Mutating a minibinder against an Archaeoglobus ArsR-type protein

The target, an HTH arsR-type domain-containing protein from Archaeoglobus: MEQGDETDLTKLEEFLKVVSKSGVNLVIFSLEKRPKKFSQIMEETRLNPGIVDRSLKALIELGLVNKSEGRYELTEKGIKALKVIKDILDIVKQNS

The starting binder, a helical protein of 93 residues: NAKEKLKREAKAFLDILKDLKKIAKEVGEEDEEIREFFEDIDEELEEQAEILRRILRGEEVEDPEKFLQGALFAMDGYVKELKKALKKKRKKQ

The two are predicted to dock like this:
């Protein structure tokens, strides 16, 4: 495995570590259809504000979510990430 | 009367919002996490306050029961975060 491949695998591991957290998953899914206010995300996910806030900050740090004028929305990278997560879920559900 | 019930609920909510903002500012002077959190949601809190004021003025607001349910759910969460921060401050002292 080349040195560049190790760096890419580390980035993948960090990404998966963040998005595999159940709170982060719920938050990213809540933003699929439209931008939302913090309270709307709380209501839809049923998560404590601390968890929602930390999840949103992690998603913003990864470039998956953007905050504008009090609303949160998926970036283009975030939309791609959600599609990947959905595909993984489809694979997991196939043997049920 | 549903309209009068909405006005009473909106008045109570505005009073709680005012107190919440005061407490959040005081706690945020010593707790950076709380300060940043309430700064992050400040625009939403101001929007909520304006909707509540419109209800108090007797103005028509779209789906006011849904708005109040969501706002109350969020408020409960914000109060719990402040209570955690105040408990943490007491342990530090």
């Amino acid at each position: 495995m080349e040195q560049g491949d190790e760096t890419d695998l580390t980035k993948l591991e960090e990404f998966l570590k963040v998005v595999s957290k159940s709170g982060v998953n719920l938050v990213i899914f809540s933003l699929e259809k439209r931008p939302k206010k913090f309270s709307q995300i709380m209501e839809e996910t049923r998560l404590n504000p601390g968890i929602v806030d930390r999840s949103l900050k992690a998603l913003i740090e990864l470039g998956l979510v953007n905050k504008s004028e009090g609303r949160y929305e998926l970036t283009e990278k975030g939309i791609k990430a959600l599609k990947v997560i959905k595909d993984i879920l489809d694979i997991v559900k196939q043997n049920s | 009367n549903a309209k009068e019930k909405l006005k009473r609920e909106a008045k109570a909510f505005l009073d709680i919002l005012k107190d919440l903002k005061k407490i959040a500012k005081e706690v945020g002077e010593e707790d950076e996490e709380i300060r940043e959190f309430f700064e992050d949601i400040d625009e939403e809190l101001e929007e909520q306050a304006e909707i509540l004021r419109r209800i108090l003025r007797g103005e028509e607001v779209e789906d006011p029961e849904k708005f109040l349910q969501g706002a109350l759910f969020a408020m409960d969460g914000y109060v719990k975060e402040l209570k955690k921060a105040l408990k943490k401050k007491r342990k530090k002292q």

The site on the target comprises helical residues F38, S39, M42, E43, P49, G50, D53, R54 and K57, loop residues K37, R46 and N48, and strand residue K67. All structures and binding outcomes here are computed, not measured.

Each trial mutates the parent sequence, meaning the best design so far. The starting binder has no reliable predicted position on the target, so its residues have no assigned contacts.

Trial 1 makes E81I, replacing an acid in the binder's helix 3 with a branched hydrocarbon. Is predicted binding weaker or stronger?

Result: Weaker. The variant also lacks a reliable position, so no contact explains the decline.

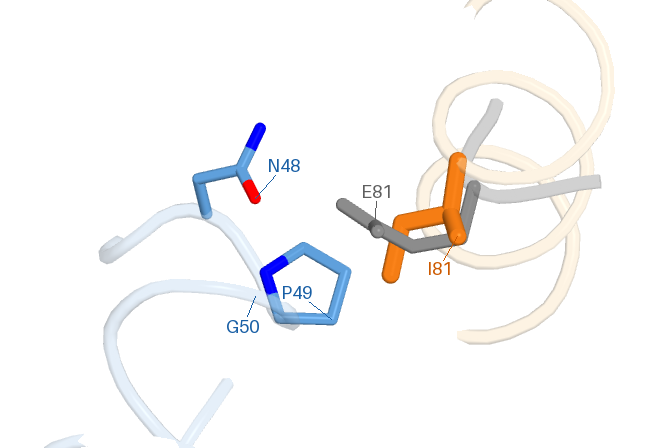
E81I near target N48, P49 and G50, with the old side chain gray, the new one orange and target residues blue. Here and below, any dashes link polar atoms that lie close in one sampled model; the description keeps to bonds found in a majority of the models.

Trial 2 makes E43S, shortening an acidic side chain in the binder's helix 2. Is the variant predicted to bind more tightly than the parent sequence?

Result: No, about as tightly. Placement stays uncertain, and this charge seems to matter little here.

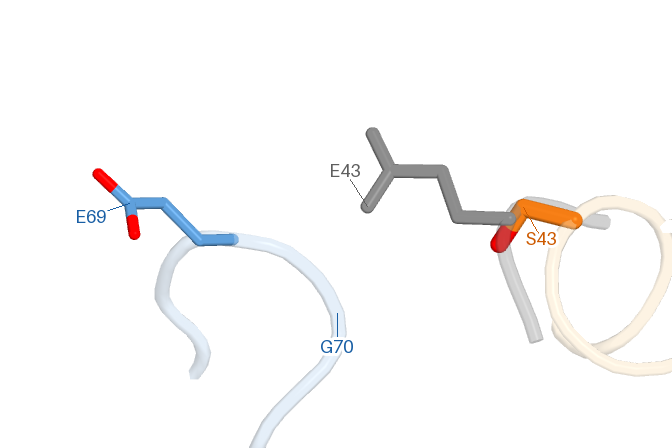
Binder mutation E43S near target E69 and G70.

Trial 3 makes E36G, removing a side chain from helix 2. How is the computed favourability of binding affected?

Result: It is essentially unaffected. G36 just grazes target K57, apparently to no advantage, and the mutation is not kept.

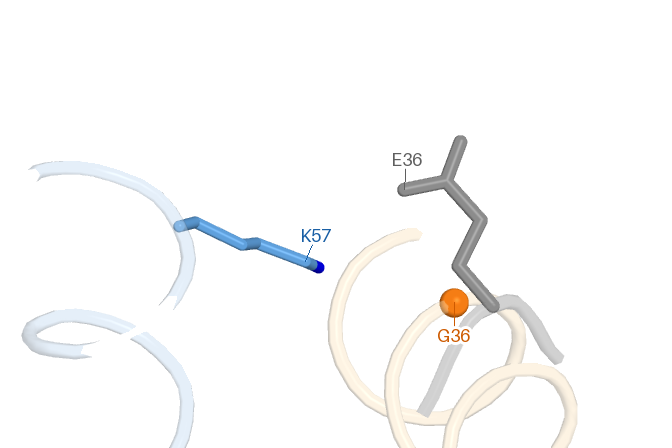
E36G near target K57.

Trial 4 makes F37Y, adding a hydroxyl to an aromatic ring in helix 2. Is this predicted to improve on the parent sequence?

Result: No, it is a step backward. A larger, more polar ring may suit this position poorly, but there is no dependable complex to show why.

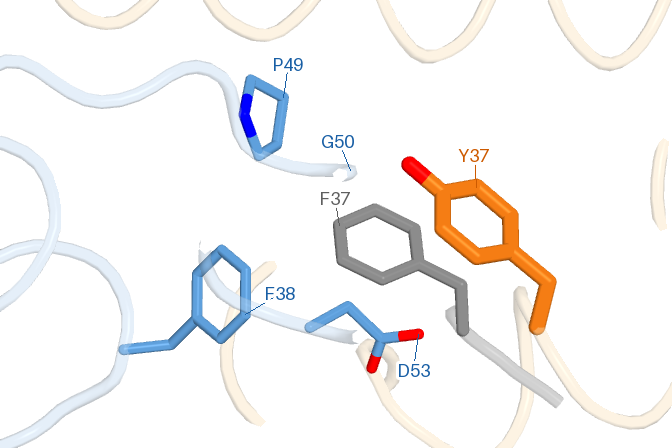
F37Y near target F38, P49, G50 and D53.

Trial 5 makes F37R/E81N, putting a positive charge in helix 2 and a neutral amide in helix 3. Where does the variant stand in predicted binding?

Result: Behind the parent sequence. Its placement is unresolved, and either mutation could be responsible.

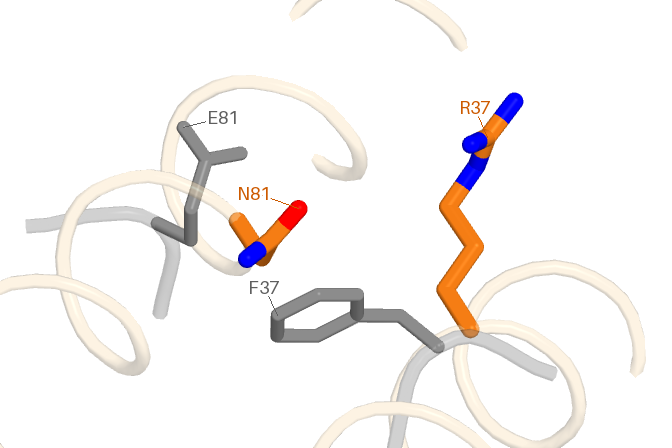
F37R/E81N, with the old binder laid onto the new pose and no target residue near enough to draw.

Trial 6 makes E36D/E44F/E47Q/F73V, altering three acids in helix 2 and shrinking an aromatic residue in helix 3. Is complex formation predicted to be favoured or disfavoured?

Result: Disfavoured. No convincing interface emerges, and the four effects cannot be separated.

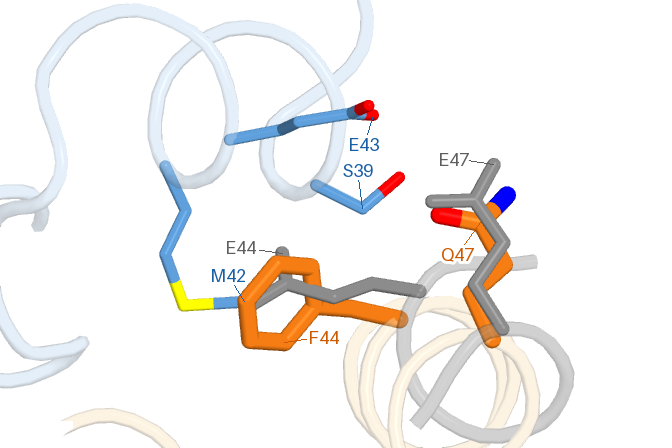
E44F and E47Q near target S39, M42 and E43, with the old binder laid onto the new pose.

Trial 7 makes Y78F, taking the hydroxyl off a ring in helix 3. Is modelled binding weaker or stronger?

Result: Weaker. The hydroxyl may be useful, although without a settled position no partner for it can be identified.

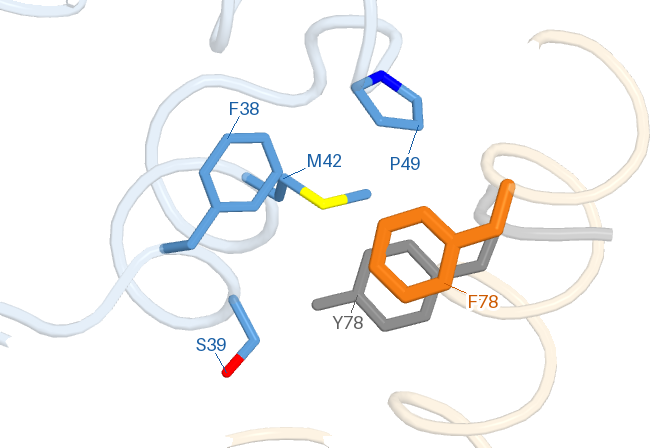
Y78F near target F38, S39, M42 and P49.

Trial 8 makes F37L, exchanging the helix 2 ring for a smaller aliphatic side chain. Is the variant expected to bind more tightly than the parent sequence?

Result: Yes, far more tightly. The binder now takes a defined position, with L37 resting against target F38, P49 and D53. Leucine probably fits a nonpolar space beside F38 and P49 that accommodates the bulkier phenylalanine and tyrosine poorly. The F37L variant becomes the parent sequence.

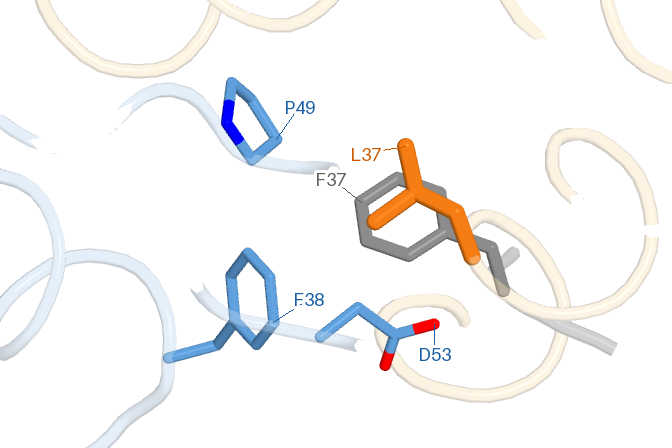
F37L near target F38, P49 and D53.

Trial 9 makes I41E/K66E/D76Y/E81M. Binder I41 lies against target F38 and binder E81 against target P49, while K66 and D76 make no lasting target contact. How is the computed favourability of binding affected?

Result: It goes down sharply, and the defined position is lost. I41E is a plausible culprit, since it puts a charge against a hydrophobic ring, but it is not tested alone.

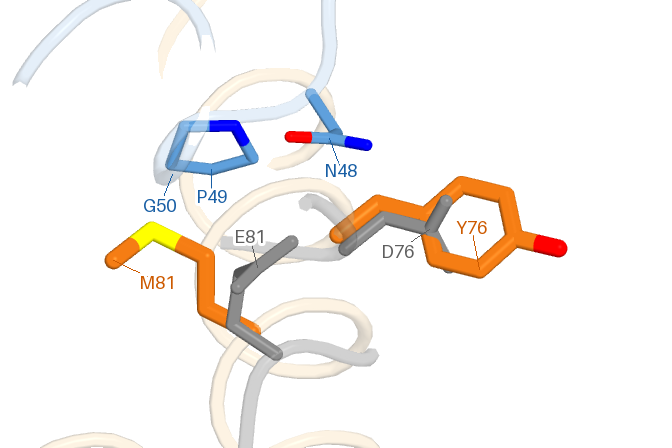
D76Y and E81M near target N48, P49 and G50, with the variant laid onto the earlier design's pose.

Trial 10 makes D76E, lengthening a helix 3 acid that has no persistent contact with the target. Is this a predicted improvement?

Result: No, it is a step backward. E76 finds no regular partner either, so the contacts leave the loss unexplained.

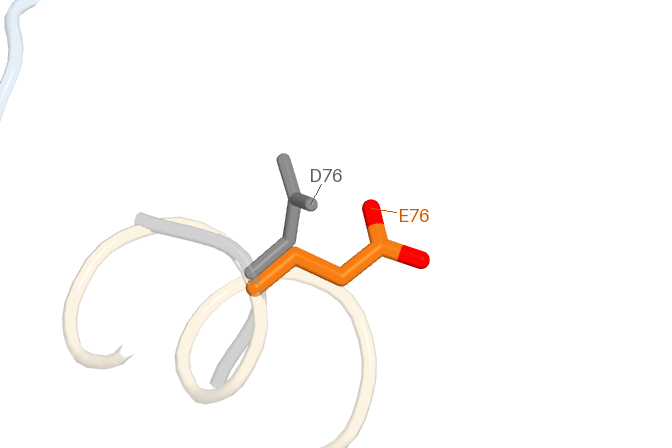
D76E, with no target residue near enough to draw.

Trial 11 makes E81K, reversing the charge of the binder residue that leans on target P49. Where does the variant stand in modelled binding?

Result: Far behind the parent sequence, with no reliable position left. Lysine may be repelled by the site's positive residues, such as target R54, and its charge offers nothing to a proline ring.

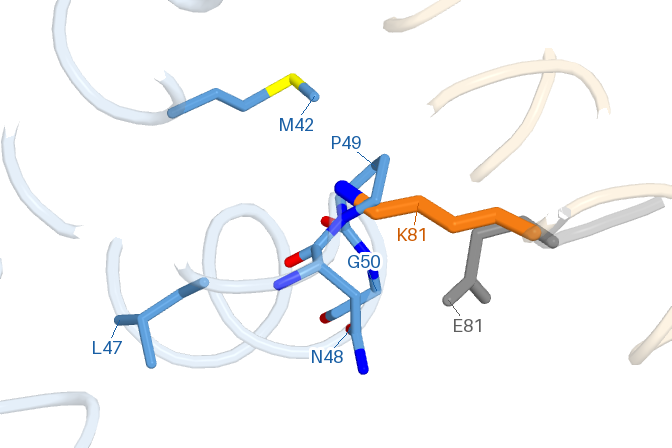
E81K near target M42, L47, N48, P49 and G50, with the variant laid onto the earlier design's pose.

Trial 12 makes N1S/E43R/Q69K/E81Y. Binder E43 only brushes target E69 and G70, and binder E81 rests on target P49. The binder's terminal N1 and helix 3 Q69 have no consistent contacts. Is complex formation predicted to be favoured or disfavoured?

Result: Favoured. Y81 covers both target P49 and G50, while S1, R43 and K69 hold no steady contact. A flat ring plausibly suits the surface left open by proline and glycine, although the gain belongs to the set as a whole.

Other contacts shift too. Binder A74 meets target S39, and binder E33 comes close to the like-charged target D53. Binder D40 gains a salt bridge to target K67, but loses its hydrogen bond to that residue's backbone, its salt bridge to K57 and its packing against D53. All four mutations enter the parent sequence.

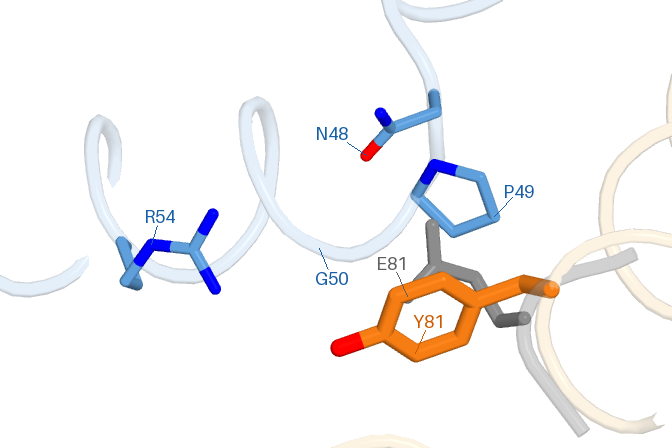
E81Y near target N48, P49, G50 and R54.

Trial 13 makes D19E/F73Y. Binder D19, in helix 1, has no regular target partner, while F73, in helix 3, lies against target E43 and R46. Is predicted binding weaker or stronger?

Result: Neither. Y73 touches the same residues, and E19 gains no partner. Either ring seems able to lie along these long target side chains. The parent sequence stays as it is.

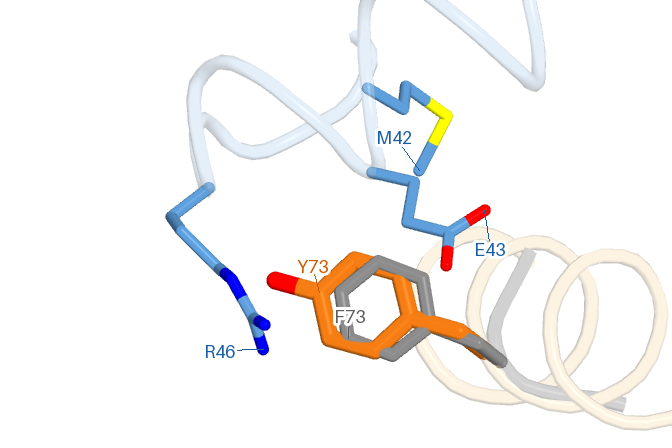
F73Y near target M42, E43 and R46.

Trial 14 makes E33Q/L37M/Y78V/Y81F. Binder E33 forms a salt bridge with target R54 while sitting near the acidic D53. L37 contacts target F38, P49 and D53, Y78 contacts F38, M42 and P49, and Y81 covers P49 and G50. Is the variant predicted to bind more tightly?

Result: No, far less tightly, and its placement becomes uncertain. The set removes a charge pair and alters three side chains around target P49. Valine probably cannot fill the space of Y78, but no single mutation can be blamed.

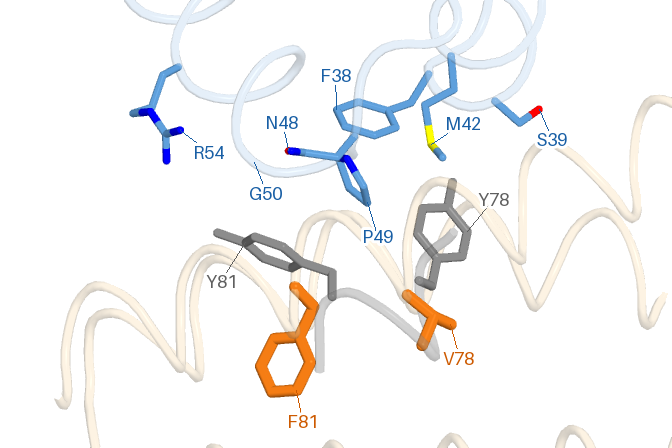
Y78V and Y81F near target F38, S39, M42, N48, P49, G50 and R54, with the variant laid onto the earlier design's pose.

Trial 15 makes E44N in helix 2. Binder E44 lies against target K37 and S39, and hydrogen-bonds to the backbone of F38 and S39 and to the S39 side chain. How is the computed favourability of binding affected?

Result: It drops steeply, and the binder loses its defined position. The backbone NH groups exposed at the start of a helix are good partners for a carboxylate. Asparagine, shorter and neutral, probably cannot reproduce that anchor.

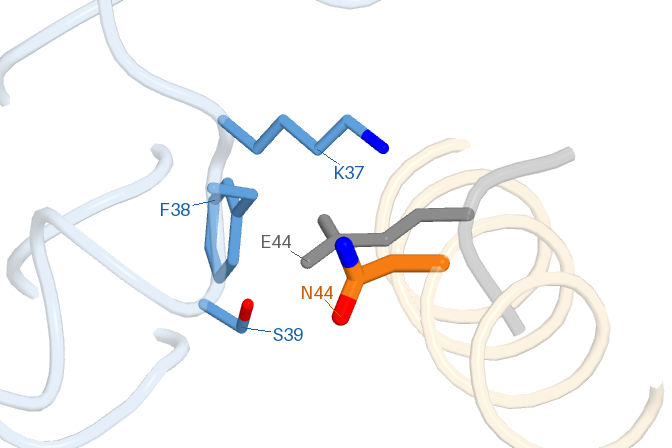
E44N near target K37, F38 and S39, with the variant laid onto the earlier design's pose.

Trial 16 makes F73A, cutting the ring that rests on target E43 and R46 down to a methyl group. Is this a predicted improvement?

Result: No, it is a large step backward. A73 keeps no steady target contact, and neighbouring binder A74 loses target S39. The ring's reach and area probably hold this part of helix 3 against the target.

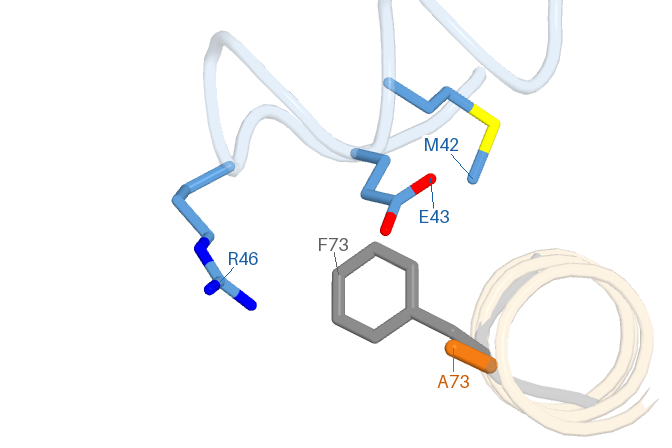
F73A near target M42, E43 and R46.

Trial 17 makes F73Y/K89I. Binder F73 contacts target E43 and R46, while K89, near the end of helix 3, has no lasting partner on the target. Where does the variant stand in predicted binding?

Result: Ahead of the parent sequence. Y73 reaches target M42 as well as E43 and R46, and I89 makes no steady contact. The broader packing may help, but F73Y gave no gain alongside D19E, so tyrosine alone cannot take the credit. Both mutations are carried forward.

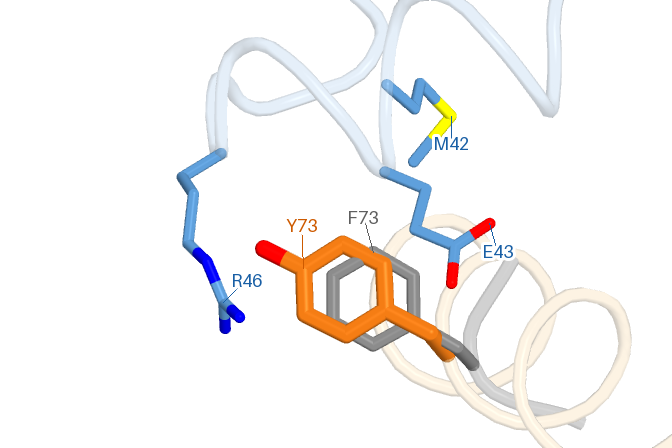
F73Y near target M42, E43 and R46.

Trial 18 makes L6Q, putting a polar side chain at a helix 1 position with no regular target contact. Is complex formation predicted to be favoured or disfavoured?

Result: Strongly disfavoured. Q6 has no target partner either, yet binder L37 loses target P49 and binder A74 loses target S39, while binder D40 regains its hydrogen bond to the target K67 backbone. L6 may support the binder's own helical packing, and so position the interface from a distance.

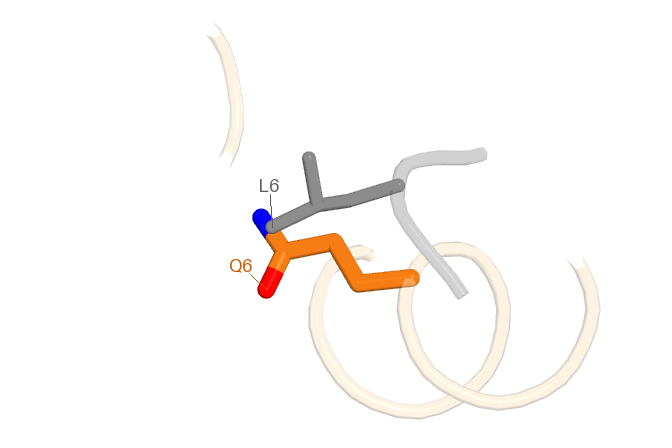
L6Q, with no target residue near enough to draw.

The best design comes from trial 17 and carries N1S/F37L/E43R/Q69K/F73Y/E81Y/K89I. It is predicted to bind far better than the starting binder, through a confidently modelled interface.

Its sequence is: SAKEKLKREAKAFLDILKDLKKIAKEVGEEDEEIRELFEDIDRELEEQAEILRRILRGEEVEDPEKFLKGALYAMDGYVKYLKKALKKIRKKQ

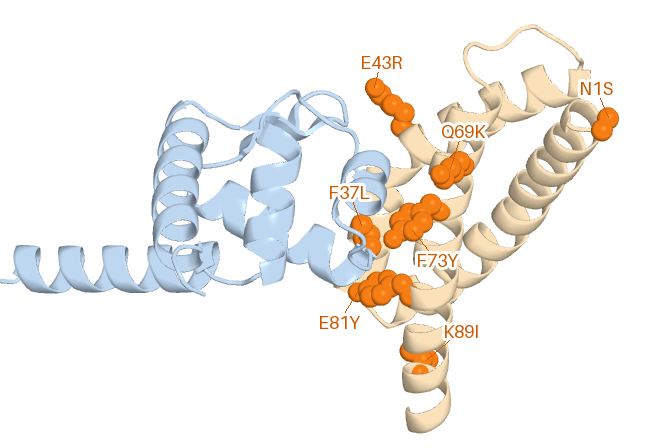
The final complex, with the target pale blue, the binder pale orange and side chains that differ from the start as orange spheres.

The predictions favour a binder that covers target F38, M42, P49 and G50 with well-fitted nonpolar and aromatic side chains. Leucine at binder position 37 is the clearest gain, with I41 and Y78 joining it around target F38 and Y81 lying over P49 and G50. Position 73 calls for an aromatic ring along target E43 and R46, with A74 beside target S39.

The main polar anchor is binder E44, whose carboxylate meets the target backbone at F38 and S39. Binder acids E33, E36 and E47 pair with target R54, K57 and K37 respectively, though their individual value in this interface is untested. Binder E33 and D40 also sit near target D53, so more negative charge there deserves caution.

The predictions argue against an aromatic ring at binder position 37, a short neutral residue at 44, alanine at 73 and lysine at 81. They also favour keeping Y78, and leaving L6 and D76 alone even though neither steadily touches the target.